The target is the PII-like signaling protein from Nitrosomonas.

Target sequence: MKRIDIVVGADKIDELVDILLENKIRGYSIIRRISGLGARGHRTPEDVLNEEENVLVFLVCENDTAKALVESLQPKLKGFGGVCIVSDCLWVEGAAVSY

Starting binder sequence: GNISMGEDVNGNPLLDIDYREEGGLRLILFQDPRDPDYYILLVFDKDENVVALYHLTPDEAIEVIREYLEEYGLDEYIDETLAEVRKFIEEQSH

Everything said here about structures and binding is predicted by computation rather than measured.

## Design 1

Problem: The starting binder receives E22D in a loop and L42F in strand 4. How does it fare?

Solution: Computed binding goes down sharply, so the start remains the current lead. Binder Leu42 rests against target Val7, while Glu22 has no lasting contact. The variant cannot be placed reliably on the target. A bulky ring may crowd Val7, but the two substitutions are not tested separately.

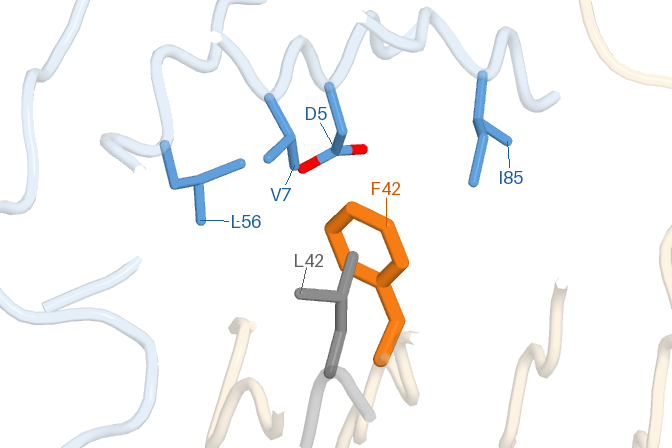
L42F near target Asp5, Val7, Leu56 and Ile85, with the old side chain gray, the new one orange and target residues blue. The close-ups each come from a single predicted structure, whose polar contacts are dashed; only those that persist from model to model count as bonds in the text.

## Design 2

Problem: What follows from V50I in a binder loop and Y54E in strand 5?

Solution: The design outperforms the start in silico and becomes the current lead. Binder Ile50 keeps valine's contacts with target Ile31 and Leu56 but loses Phe58. Binder Tyr54 lies against target Ile34, whereas Glu54 only grazes the stretch from Ser35 to Gly38. These contacts do not explain the gain.

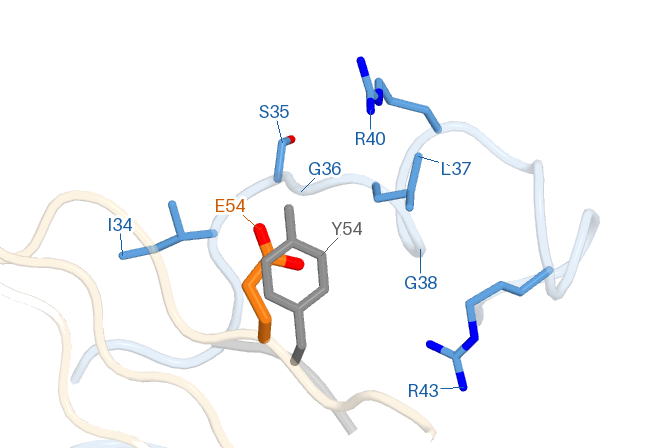
Y54E beside target Ile34, Ser35, Leu37 and Arg40.

## Design 3

Problem: Next come E48M in a binder loop and Y68E in helix 1. What is their effect?

Solution: The predicted effect is positive, and both join the current lead. Binder Met48 retains glutamate's backbone hydrogen bond to target Arg3 and adds packing against Arg3 and Ser98, plausibly because its flexible, nonpolar chain can lie along them. Binder Glu68 brushes target Arg40, where tyrosine had no lasting contact. Either substitution could contribute.

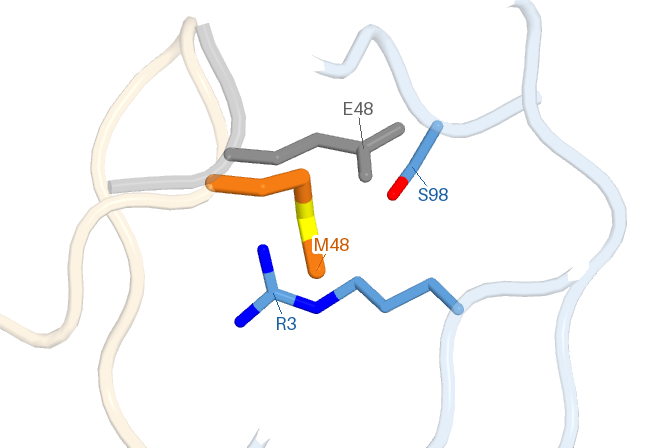
E48M with target Arg3 and Ser98.

## Design 4

Problem: How does the binder respond to two loop substitutions, N10H and R34N?

Solution: It is expected to be a much weaker binder, and neither is kept. Binder His10 preserves asparagine's contacts with target Gln74 and Lys78 and adds Leu77. Binder Asn34 hydrogen-bonds to the backbone of target Gly81 but gives up arginine's salt bridge to Asp11 and hydrogen bond to Asn54. Losing that long, charged side chain is a plausible cost, though His10 may share the blame.

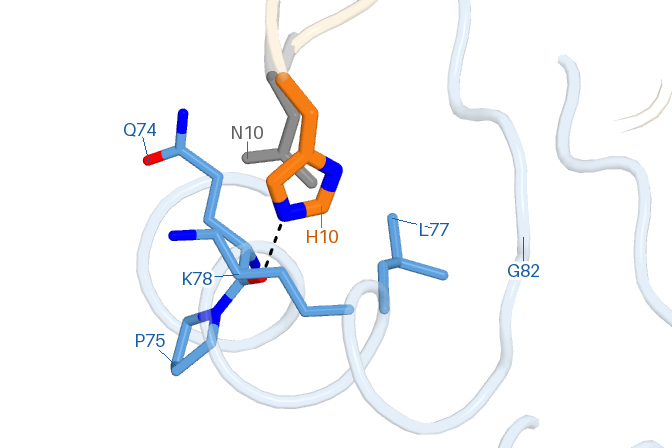
N10H among target Gln74, Leu77 and Lys78.

## Design 5

Problem: What happens with R20W and, in binder strand 5, E54N?

Solution: The design underperforms the current lead in silico and is set aside. In the lead, binder Glu54 now forms a salt bridge with target Arg40, which neutral Asn54 cannot replace. Binder Trp20 trades the loop arginine's hydrogen bond to the backbone of target Tyr99 for packing on Trp91, and binder Met48 loses its hold on target Arg3. The lost polar contacts may outweigh the new ones.

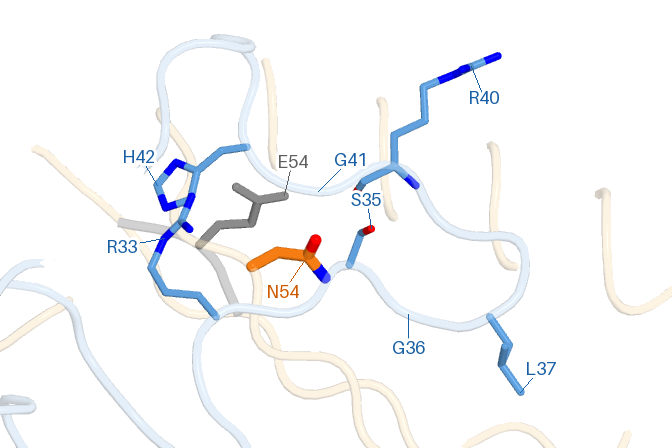
E54N near target Ser35, Arg40 and Gly41.

## Design 6

Problem: How do F44Y in binder strand 4 and I50P in a loop affect binding?

Solution: Computed binding goes up, making this the current lead. Binder Phe44 only skims target Arg3 and Asp5, but tyrosine's added hydroxyl allows a hydrogen bond to Asp5. Binder Pro50 contacts target Leu56 and Phe58 in place of Ile31 and Leu56.

Elsewhere, binder Asp8 gains a hydrogen bond to the backbone of target Cys84, binder Ile28 meets target Ile85, and binder Leu42 reaches target Leu56. Together the pair seems to seat the binder more snugly.

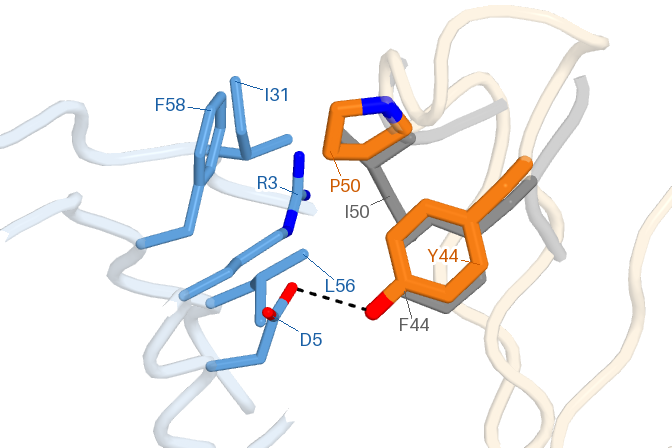
I50P and F44Y with target Arg3, Asp5, Ile31, Leu56 and Phe58.

## Design 7

Problem: What do the binder's loop substitution R34D and strand substitution Y44Q do?

Solution: The pair is predicted to be harmful and is dropped. In the current lead, binder Arg34 forms a salt bridge with target Glu52 and a hydrogen bond with Asn54. Asp34 makes neither, and its negative charge probably suits this acidic area poorly. Binder Gln44 still hydrogen-bonds to target Asp5, but the binder shifts, and its Leu42 leaves target Val7.

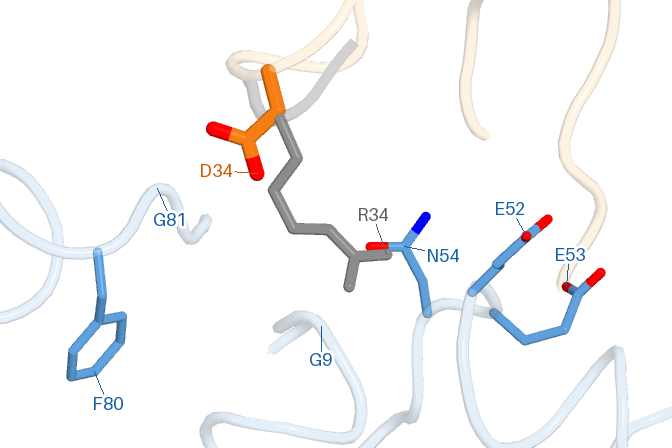
R34D near target Glu52, Asn54, Phe80 and Gly81.

## Design 8

Problem: What results from V64A in binder helix 1 and A83E in helix 2?

Solution: Computed binding is essentially unchanged, and the current lead stays. Neither position has a lasting target contact before or after, which probably explains the tolerance.

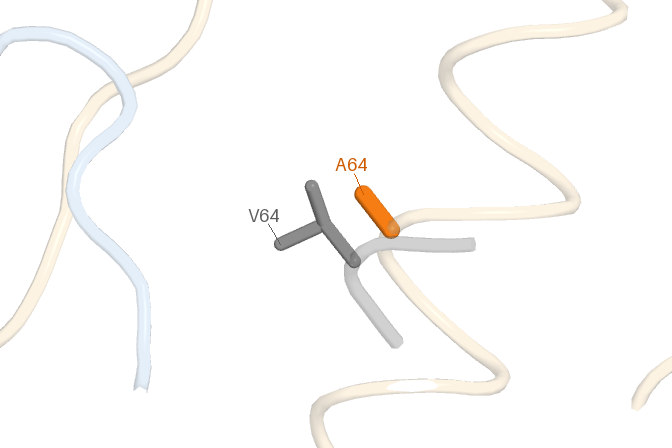
V64A, with no target residue close enough to be drawn.

## Design 9

Problem: What if V64A is paired instead with D35N in a binder loop?

Solution: The combination is predicted to be harmless, but it does not replace the current lead. Both positions lack persistent target contacts in either form. Binder Glu67 gains a salt bridge to target Arg40 and binder Leu53 loses contact with target Asn54, with little net effect.

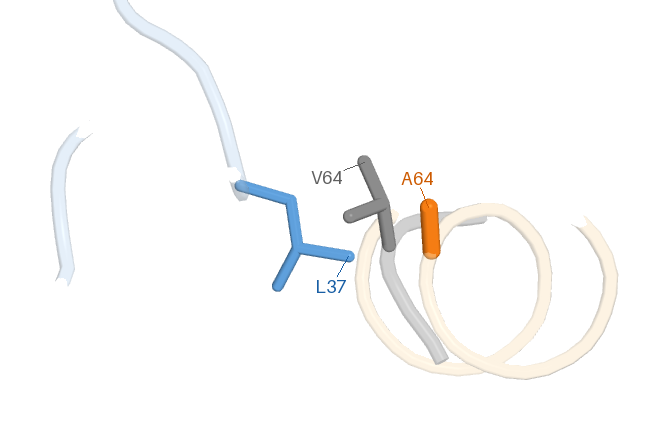
V64A with target Leu37.

## Design 10

Problem: Binder strand 5 takes L53Q and L56M. How does this compare with the current lead?

Solution: A weaker binder is expected, so the lead stands. Binder Gln53 keeps leucine's packing on target Asn54 and Val55 and even adds a hydrogen bond to the Asn54 backbone. Binder position 56 stays clear of the target. However, the Asp8 and Ile28 contacts gained in design 6 disappear, suggesting that a local hydrogen bond does not make up for a poorer overall fit.

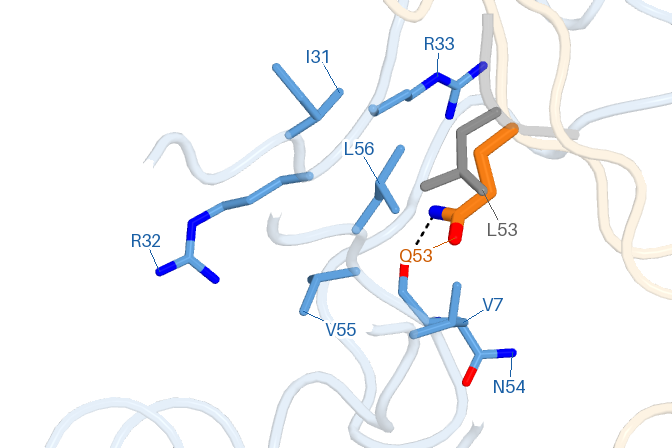
L53Q beside target Asn54, Val55 and Leu56.

## Design 11

Problem: What is the effect of combining Y44Q with the binder loop substitution M48N?

Solution: The predicted effect is negative, and neither is adopted. This time binder Gln44 loses tyrosine's hydrogen bond to target Asp5. Binder Asn48 holds the backbone bond to target Arg3 but lacks methionine's packing on Arg3 and Ser98. The smaller polar side chains appear to cover this patch less well.

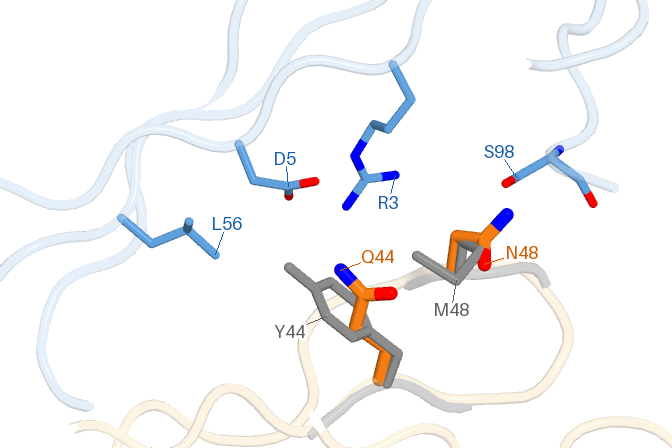
M48N and Y44Q near target Arg3, Asp5 and Ser98.

## Design 12

Problem: How does the binder fare with R34K and M48T, both in loops?

Solution: It underperforms in silico, leaving the current lead in place. Binder Lys34 keeps the positive charge and the hydrogen bond to target Asn54, yet loses the salt bridge to Glu52. Binder Thr48 touches the same residues as methionine. Arginine's broad charged tip may be better at engaging two partners, although binder Asp8, Ile28 and Leu42 also lose contacts and neither substitution is isolated.

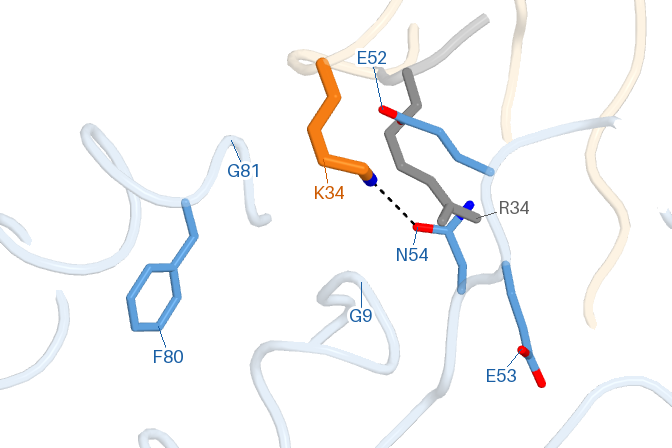
R34K near target Glu52, Asn54, Phe80 and Gly81.

## Design 13

Problem: What comes of F30Y in binder strand 3 and L42R in strand 4?

Solution: Computed binding goes down steeply, and both are discarded. In the current lead, binder Phe30 sits against target Val7 and Val83, and binder Leu42 against target Val7 and Leu56. The variant has no dependable bound arrangement. Burying a hydroxyl and a charge on this nonpolar surface is probably costly, and, as in design 1, position 42 receives something larger than leucine.

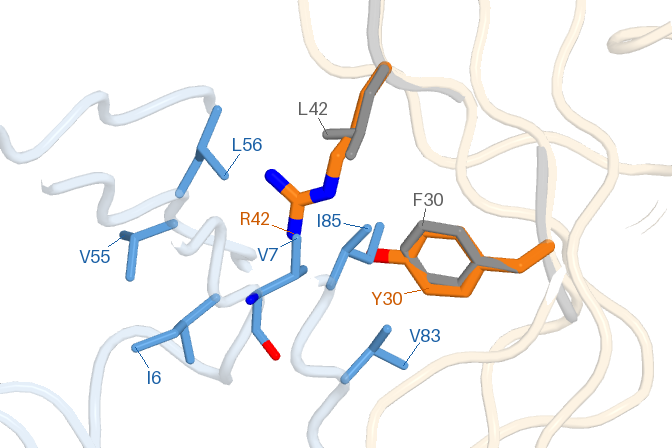
L42R and F30Y, with the variant laid onto the earlier design's pose, near target Val7, Leu56, Val83 and Ile85.

## Design 14

Problem: D35N returns, now with Y44I in binder strand 4. What is the outcome?

Solution: These substitutions are predicted to be harmful and are not carried forward. Binder Ile44 cannot make tyrosine's hydrogen bond to target Asp5 and has no lasting contact, while binder Leu42 slips from target Val7 to Asp5. Binder position 35 still makes no steady contact, and D35N is tolerated in design 9, so Y44I is the likelier cause.

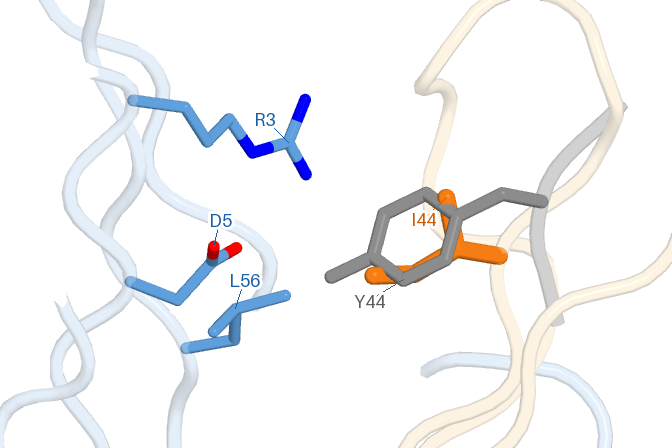
Y44I near target Arg3, Asp5 and Leu56.

## Design 15

Problem: How do D8Q in binder strand 1 and Y38E in a loop change the prediction?

Solution: The design is expected to be a weaker binder than the current lead, which is retained. Binder Gln8 still lies against target Val83 but loses aspartate's hydrogen bond to the Cys84 backbone. Nearby, binder Asn10 lets go of target Gln74 and Lys78. Binder position 38 has no steady contact either way, so the longer side chain at position 8 may be unsettling the adjoining loop.

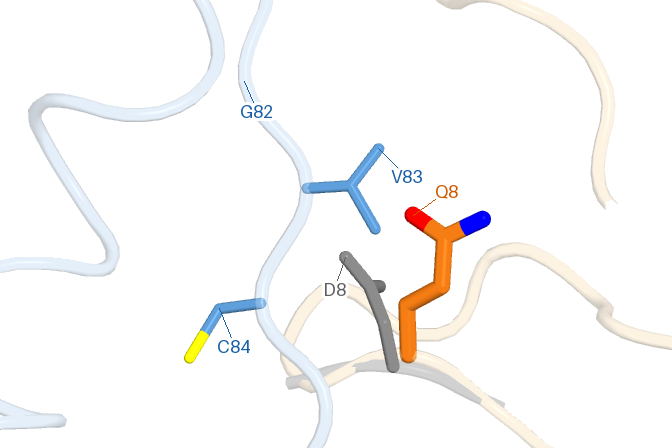
D8Q beside target Gly82, Val83 and Cys84.

## Design 16

Problem: What happens when the binder's strands carry Y44D and L53Q together?

Solution: The predicted effect is strongly negative, and the current lead is unchanged. Binder Asp44 swaps tyrosine's hydrogen bond to target Asp5 for a salt bridge to Arg3. Binder Gln53 contacts target Ser35 in place of Asn54 and Val55. The whole binder shifts, pulling its Phe30 and Ile40 off target Val7. Repulsion from Asp5 may contribute, and the new salt bridge does not appear to compensate.

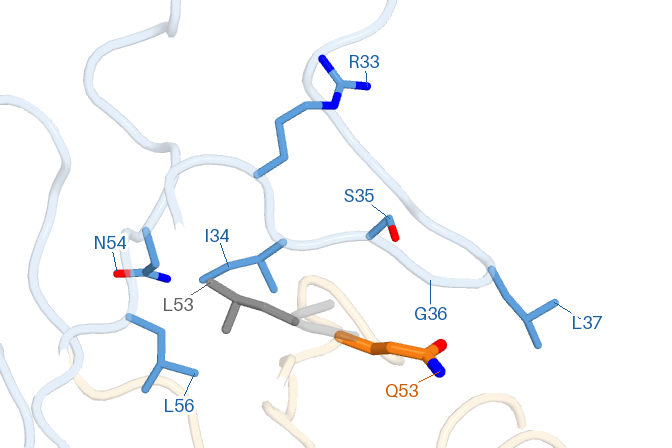
L53Q near target Ser35, Asn54 and Leu56.

## What the predictions favor

The best overall is design 6, which differs from the start by F44Y, E48M, V50P, Y54E and Y68E and is expected to be a much stronger binder.

Final binder sequence: GNISMGEDVNGNPLLDIDYREEGGLRLILFQDPRDPDYYILLVYDKDMNPVALEHLTPDEAIEVIREELEEYGLDEYIDETLAEVRKFIEEQSH

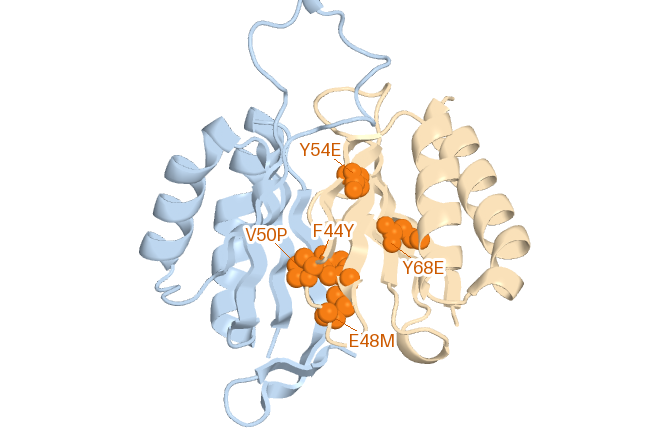
The whole final complex, with the target pale blue, the binder pale orange and side chains that differ from the start as orange spheres.

The predictions favor nonpolar cover for the target's strands. Binder Phe30, Ile40 and Leu42 gather on target Val7, binder Leu14 and Ile28 on target Ile85, and binder Pro50 on target Leu56 and Phe58. Binder Leu53 lies against target Asn54 and Val55.

Around this core, they favor well-fitted polar contacts. These are a short Asp8 and the backbone of Val9 bonded to target Cys84, Asn10 at target Gln74, an arginine at 34 for target Glu52 and Asn54, and a tyrosine at 44 for target Asp5. A flexible Met48 covers target Arg3 and Ser98. Glu54 and Glu68 arrive in improving pairs but hold no firm contact in the final complex.

Judging from paired substitutions, the changes to avoid are added bulk or charge at binder position 42, glutamine at 8 or 53, and replacement of Arg34 or Tyr44. Binder positions 35, 64 and 83 tolerate the substitutions tried, with no predicted gain.